# Fitting a minibinder to the signal recognition particle 19 kDa protein

The target is the signal recognition particle 19 kDa protein of Methanococcus voltae: MTNKEFVIWPAYFDVQNSRSKGRKLNKEFCTRNVKLKEIVSAVKKLGYSYEQVNSKAYPKEPWENNGYVKVKIENSENSTIGKYELLLQIGKQLCA

The starting design is a 76-residue minibinder: SEAERLRREILRLLRRARRILRRKGLSMSFYRKVLRSFYNNVYDQSVEFIRHFAEFVRDWIEMLEKMPGGSHEHHQ

In silico complex, binder last:
Amino acid sequence: MTNKEFVIWPAYFDVQNSRSKGRKLNKEFCTRNVKLKEIVSAVKKLGYSYEQVNSKAYPKEPWENNGYVKVKIENSENSTIGKYELLLQIGKQLCA
Amino acid sequence: SEAERLRREILRLLRRARRILRRKGLSMSFYRKVLRSFYNNVYDQSVEFIRHFAEFVRDWIEMLEKMPGGSHEHHQ
């Protein structure tokens, strides 16, 4: 099996969103006004390889933060992480 | 082109999300945010970017399908 890549969107962690608004985690692992750079900071602290991909199209609002972080994870024989567990790790970092 | 195909797919998915939100009596605010983001920030991006956005929309719809609504059976 090859290494896995997971695409992480800020909406997954926004405590102000209901799950119908794209939140993926229980609110205790979410925070307010999540920015892409905060996700990057969390991923760095966790030690994962990543690529931040920002939208370069004509932004209409200063608060608009449409981009994603692609996290690259090497799965080993003894350790396999899925997308949900990765999201939990990131969420815990954002709330620490 | 593949980008055009993905854009059409995203629009179909967004219409489906809208229908689900209306049926379940859920807020339309995030739907409007996602639609605005599609046109403002995704439309002219690489095929890979557009594909990942389509995946995000599909995952969102899957979650919407599982959510309890206000009234699923009747509203009368």

The site on the target includes strand residues V7, V53 and Y68, the exposed ring of W9, a short helix bearing A11 and Y12, and a loop running from S55 to N66. The binder faces it mainly with its second and third helices. All structures and binding outcomes here are predictions, with no experimental measurement behind them. Each trial mutates the incumbent, the best design so far.

## 1. K33S/F49H

In the binder, K33 on helix 2 grazes target W63, while F49 on helix 3 rests against target W9, V53, S55, G67 and Y68. With K33S/F49H, affinity is predicted to decrease, and the starting design stays. The variant has no reliable placement. A smaller, more polar histidine may suit this largely nonpolar patch poorly, though K33S could also contribute.

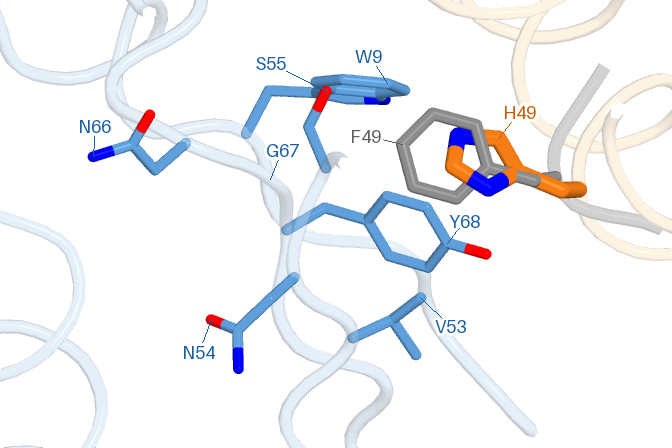
F49H beside target W9, V53 and Y68, with the old side chain gray, the new one orange and target residues blue. These views use one predicted model apiece and draw its polar contacts as dashes; a bond that most other predictions lack is treated as absent in the text.

## 2. K33R/N41M/F49Y/F53Y

Besides K33 and F49, these mutations replace N41, which makes a backbone hydrogen bond with target S55, and F53, which touches target W9. The set appears highly beneficial to predicted binding and becomes the incumbent.

R33 forms a salt bridge with target D14 and leans on target W63. M41 keeps the backbone bond and spreads across target A57, Y58, P59, E64 and N66, while both tyrosines preserve the phenylalanines' contacts. Binder S37 gains a hydrogen bond to target E64. Better filling of the loop and the new charge pair are plausible causes, but no mutation is tested alone.

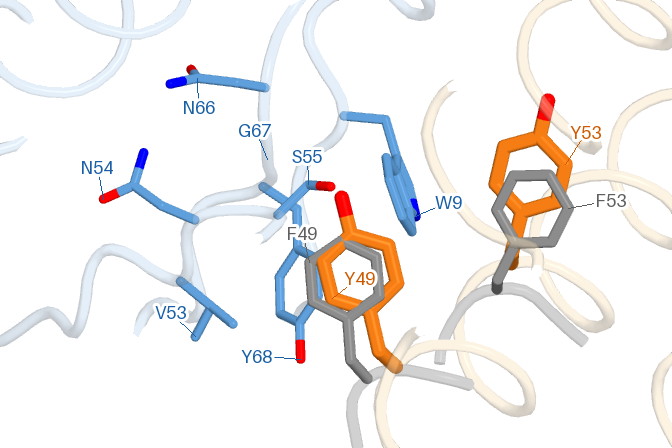
F49Y and F53Y with target W9, V53, S55 and Y68.

## 3. M41H/Q45R

M41 lies along the target's loop, and Q45, between binder helices 2 and 3, hydrogen-bonds to target S55 and the K56 backbone. Compared with the incumbent, M41H/Q45R produces much looser predicted binding and is dropped. No dependable complex emerges. Histidine may lack methionine's pliable fit, and arginine may disturb the hydrogen bonds.

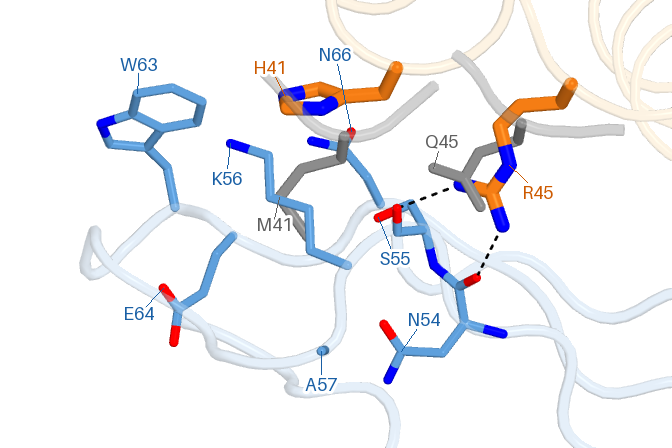
M41H and Q45R near target S55, K56, A57 and N66.

## 4. S37Y/N40A

On helix 2, S37 and N40 both hydrogen-bond to target E64, and N40 also touches target K60. The computed verdict is much worse, so the incumbent stands. Y37 bonds instead to the target backbone at N65 and G67, A40 retains only K60, and binder R36 loses target W63. The new bonds apparently cannot repay the lost grip on the loop.

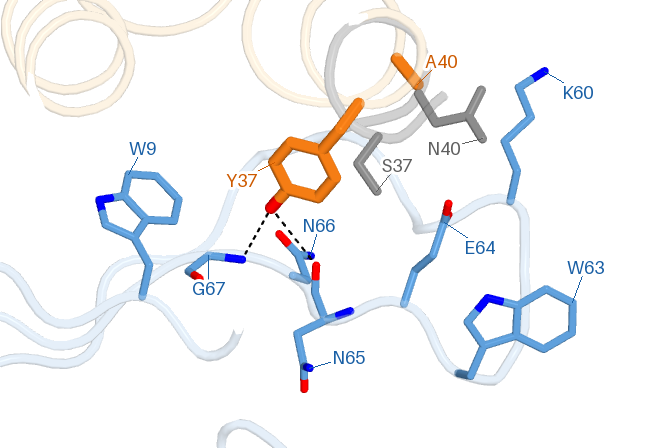
S37Y and N40A near target K60, E64, N65 and G67.

## 5. S27F/M41Y/M67E/P68W

Binder loop residues S27, M67 and P68 have no consistent partners, whereas M41 is closely engaged with the target's loop. With these mutations, affinity will probably fall sharply, and they are discarded. The binder's position becomes uncertain. A rigid ring may not fit where methionine does, although the other changes could matter too.

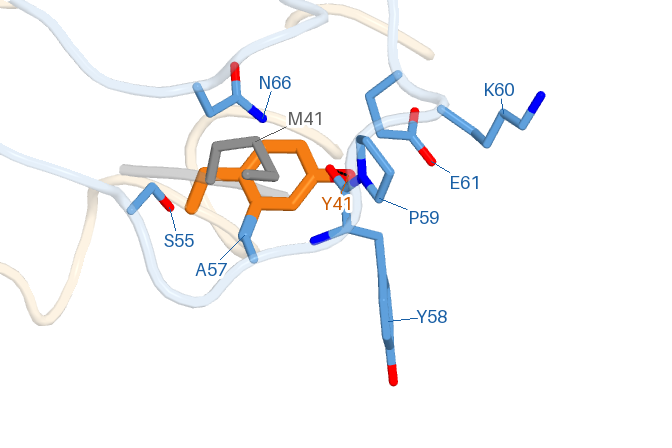
M41Y against target A57, Y58, P59 and N66.

## 6. S29R/N40D

S29 on helix 2 makes no lasting target contact, and N40 sits against target K60 and E64, hydrogen-bonding to the latter. S29R/N40D appears beneficial to modelled binding and is carried forward. R29 just reaches target Q16, and D40 keeps both neighbours. Its negative charge may complement target K60, but it also approaches the like charge of E64, so the contacts leave the gain largely unexplained.

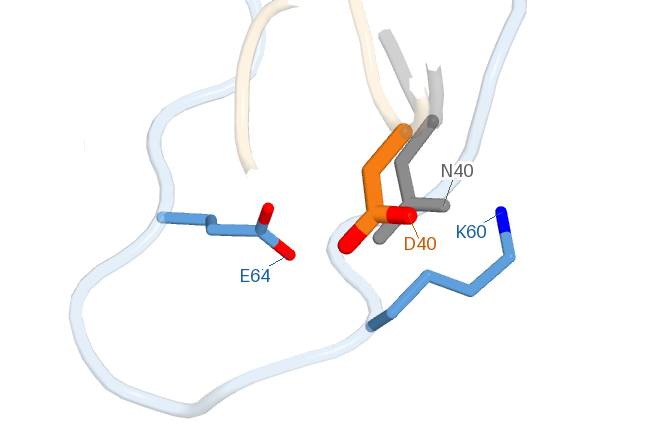
N40D with target K60 and E64.

## 7. F30W/R36K

F30 on helix 2 touches target A11, D14 and N17, while R36 lies against target E61 and W63, forming a salt bridge with E61. Relative to the incumbent, F30W/R36K produces tighter predicted binding and takes its place.

K36 keeps arginine's contacts. W30 settles against target D14 and V15 and hydrogen-bonds to the D14 backbone. The binder shifts: S37 gains contact with target E64, F56 with target V15, and H52 a backbone hydrogen bond with target W9. Meanwhile R33 loses its salt bridge and Y49 leaves target G67. Tryptophan's broad ring and hydrogen-bond donor may favor this seating, though its effect is not separated from that of R36K.

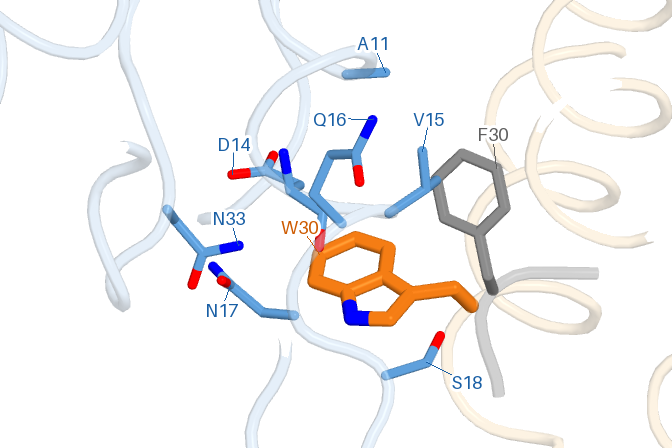
F30W near target A11, D14, V15 and N17.

## 8. L26I/Y49L

L26, in the loop before helix 2, brushes target R19 and S20, and Y49 covers target W9, V53, S55 and Y68. The prediction for this pair is much worse, and it is set aside. No clear binding mode remains. Leucine may lack the reach to span the patch, or isoleucine's branching may strain the binder's loop.

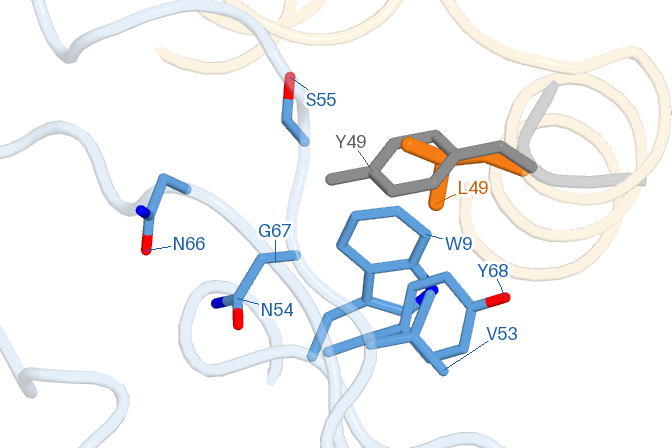
Y49L laid onto the earlier design's pose, with target W9, V53, S55 and Y68.

## 9. L26I/D40P

The lightly engaged L26 changes together with D40, the neighbour of target K60 and E64. Affinity is expected to drop steeply, leaving the incumbent in place. I26 has no stable partner, and P40 only skims target A57. The binder moves, and despite new contacts elsewhere, W30 leaves target D14 and V15 and K36 loses its packing against target E61. Proline probably distorts helix 2, but L26I, shared with trial 8, cannot be cleared.

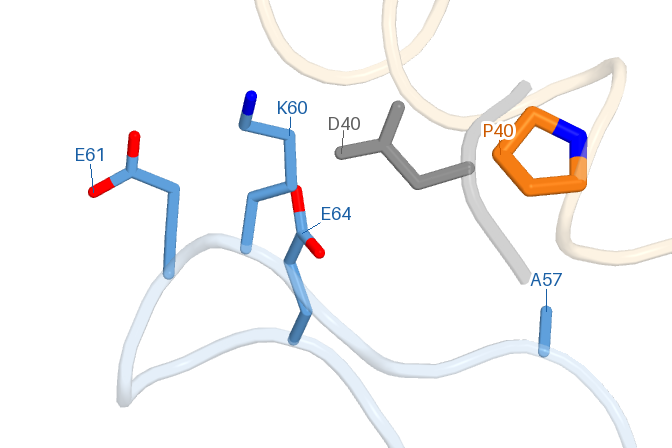
D40P near target A57, K60 and E64.

## 10. L26I/R33E/M41H/H52R

Alongside L26 and M41, this trial replaces R33, which leans on target W63, and H52, which touches target V7 and Y68 and makes a backbone bond with W9. The combination appears severely detrimental to predicted binding and is rejected. The docking becomes indeterminate. Glutamate may be repelled by target D14, and L26I and M41H both recur from poorly rated variants, so blame cannot be assigned.

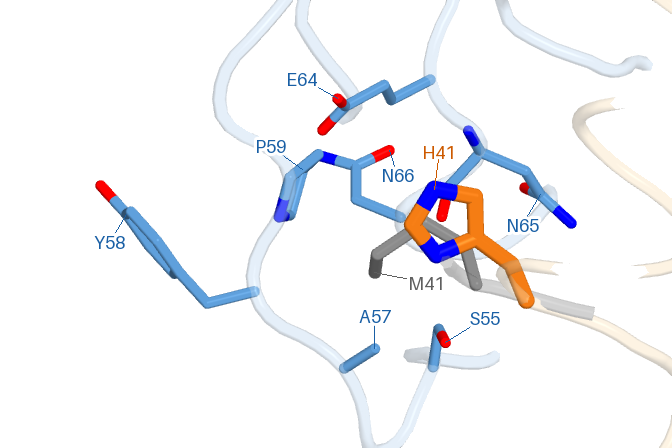
M41H among target S55, A57, Y58, P59 and N66.

## 11. E48L/Y53F/D59N/G69E

Binder E48 and G69 make glancing contact with target K70 and R23, respectively, and Y53 touches target W9. D59 on helix 3 hydrogen-bonds to target Y12 and forms a salt bridge with target K83. Against the incumbent, the variant gives far looser computed binding and is not kept. It finds no settled orientation. Phenylalanine at 53 contacted target W9 in the starting design, so the lost charge at 59 is a likelier suspect.

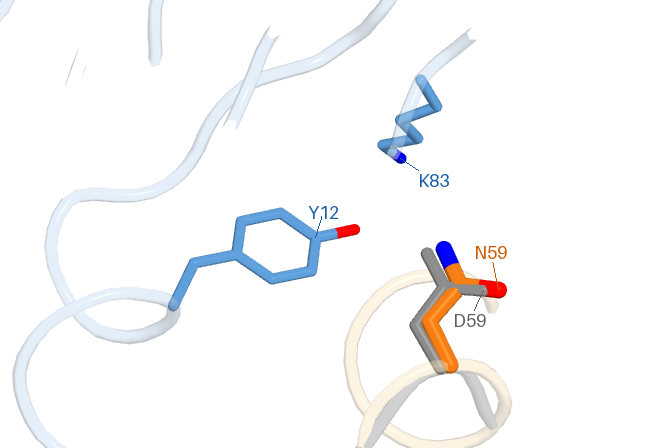
D59N laid onto the earlier design's pose, with target Y12 and K83.

## 12. S27M/K36R/F56W/G69N

S27 shares a backbone hydrogen bond with target R19, K36 pairs with target E61, and G69 is peripheral. F56 on helix 3 nestles among target W9, A11, Y12 and V15. The predicted result is much worse, and the incumbent holds. No trustworthy pose is found. Arginine at 36 served in earlier incumbents, so crowding by tryptophan at 56 is more plausible, though the loop mutations may contribute.

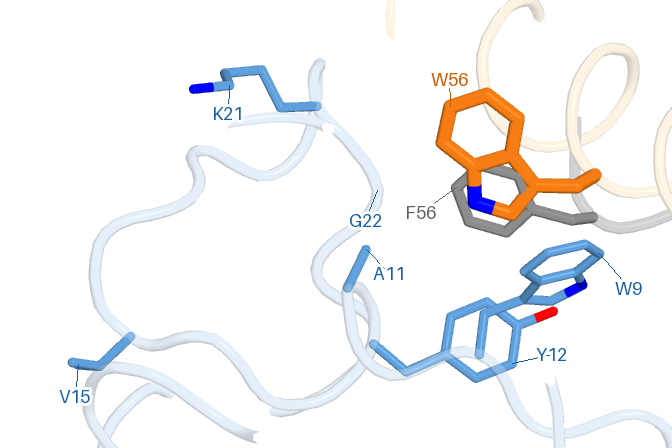
F56W among target W9, A11, Y12 and V15.

## 13. L26T/D40K/E48W/F56I

Two marginal binder contacts, L26 and E48, change along with D40 beside target K60 and F56 beside target W9 and Y12. Affinity will probably decline greatly, and none of the mutations is retained. The complex is poorly defined. Isoleucine may underfill the space that phenylalanine occupies, and lysine may repel target K60.

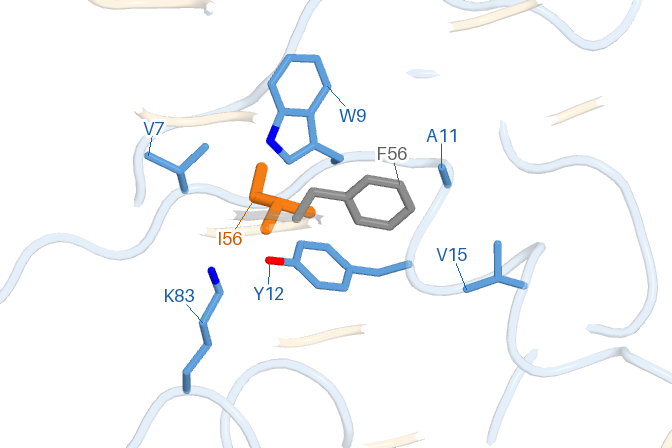
F56I laid onto the earlier design's pose, with target W9, A11, Y12 and V15.

## 14. Y49M/M63W

Y49 covers the patch around target W9 and Y68, while M63, late in helix 3, touches target Y12 and Q16. Y49M/M63W appears roughly inconsequential for predicted binding, so the incumbent remains.

M49 keeps target W9, S55 and Y68 but loses V53. Binder W63 adds target V15, Y84 and L87 to methionine's partners. Binder V42 and H52 gain packing against target W9, while S37 loses target E64. Gains and losses may cancel, but a ring at 49 seems dispensable in this setting.

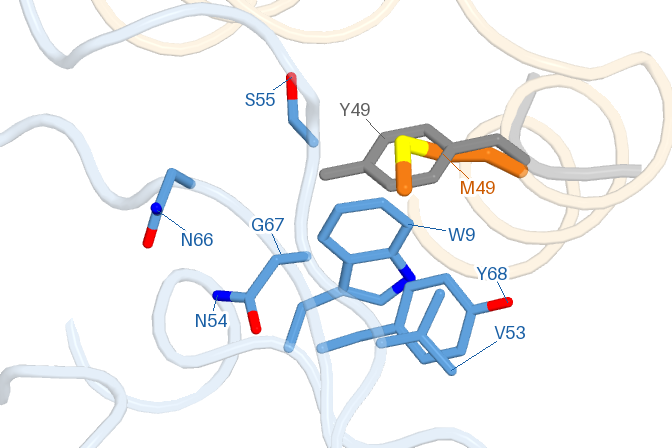
Y49M with target W9, V53, S55 and Y68.

## 15. Y53E/D59N

Y53 rests against target W9, and D59 engages target Y12 and K83. Compared with the incumbent, this pair produces much weaker predicted binding and is abandoned. The model cannot place the binder with confidence. The net charge is unchanged, but glutamate is probably a poor partner for the tryptophan ring, and asparagine cannot form the salt bridge.

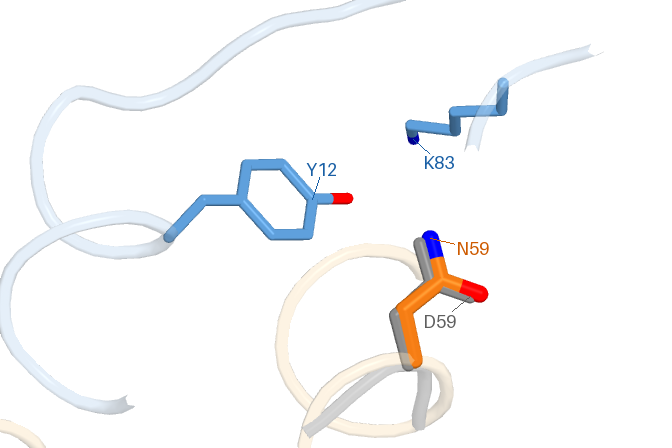
D59N laid onto the earlier design's pose, beside target Y12 and K83.

## 16. R33M/D40K/Y53D/W60M

Binder R33 contacts target W63, D40 target K60 and E64, Y53 target W9, and W60 target V15. The forecast is much worse, and the incumbent is unchanged. No convincing arrangement results. Removing two aromatic contacts while placing lysine beside target K60 offers several possible causes.

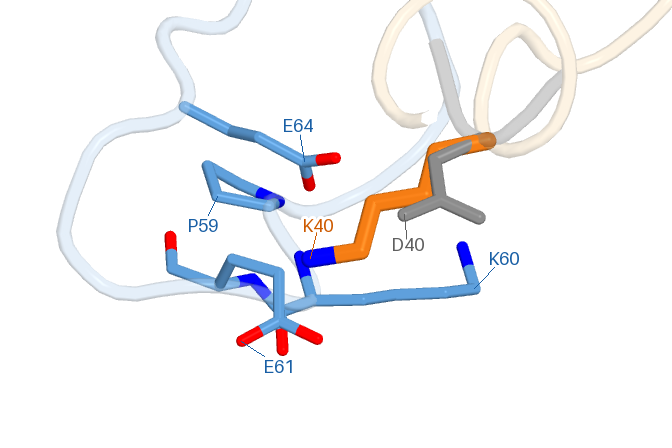
D40K laid onto the earlier design's pose, near target K60, E61 and E64.

## 17. K24E/W60Y

K24 on helix 1 has no regular target partner, while W60 on helix 3 lies against target V15. With K24E/W60Y, affinity is predicted to fall markedly, and the pair is not adopted. E24 is likewise unengaged, and Y60 only grazes target N17. The binder shifts, restoring R33's salt bridge with target D14 but pulling W30 off target D14 and V15. The larger ring at 60 may help seat both helices, although the charge reversal at 24 could act indirectly.

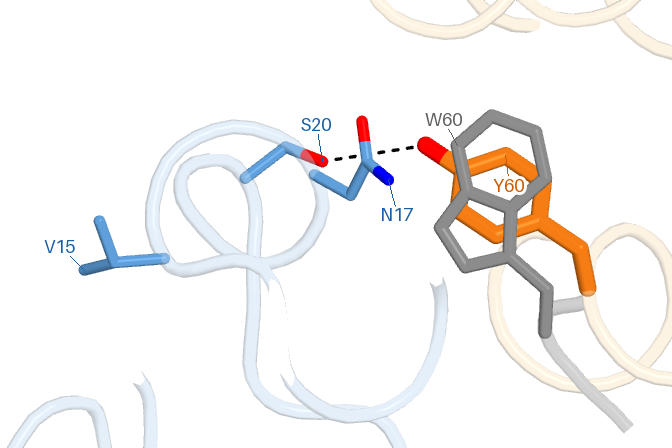
W60Y near target V15, N17 and S20.

## What the target wants

The best design comes from trial 7 and carries S29R/F30W/K33R/R36K/N40D/N41M/F49Y/F53Y. It is predicted to bind far better than the start, with a confidently modelled interface.

Its sequence is: SEAERLRREILRLLRRARRILRRKGLSMRWYRRVLKSFYDMVYDQSVEYIRHYAEFVRDWIEMLEKMPGGSHEHHQ

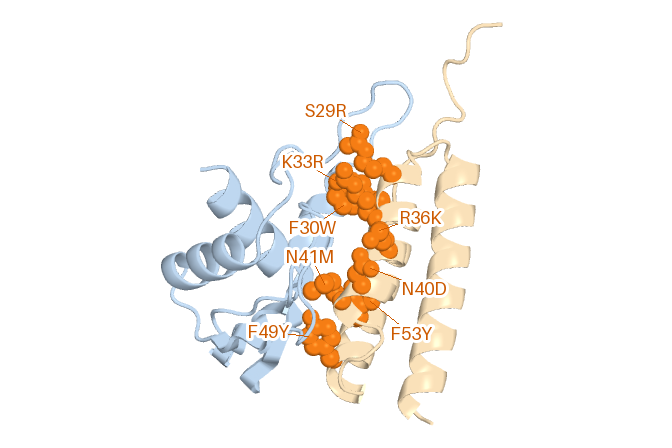
The final complex, with the target pale blue, the binder pale orange and side chains that differ from the start as orange spheres.

The predictions favor broad, largely nonpolar coverage of target W9 and its neighbours: tyrosine at binder 49 (with methionine tolerated alongside M63W), histidine at 52, an aromatic ring at 53 and phenylalanine at 56. Tryptophans at 30 and 60 suit target V15. Along the target's S55 to N66 loop, they favor flexible methionine at 41, hydrogen-bonding glutamine at 45, small serine at 37 and aspartate at 40. They also favor arginine at 33 against target W63, a positive residue at 36 for target E61, and aspartate at 59 for target Y12 and K83.

They disfavor rings at 41, proline or lysine at 40, acids at 53, resizing 56 or 60, neutralizing 59, and isoleucine or threonine at 26. Because every trial combines mutations, these preferences remain inferences about individual positions.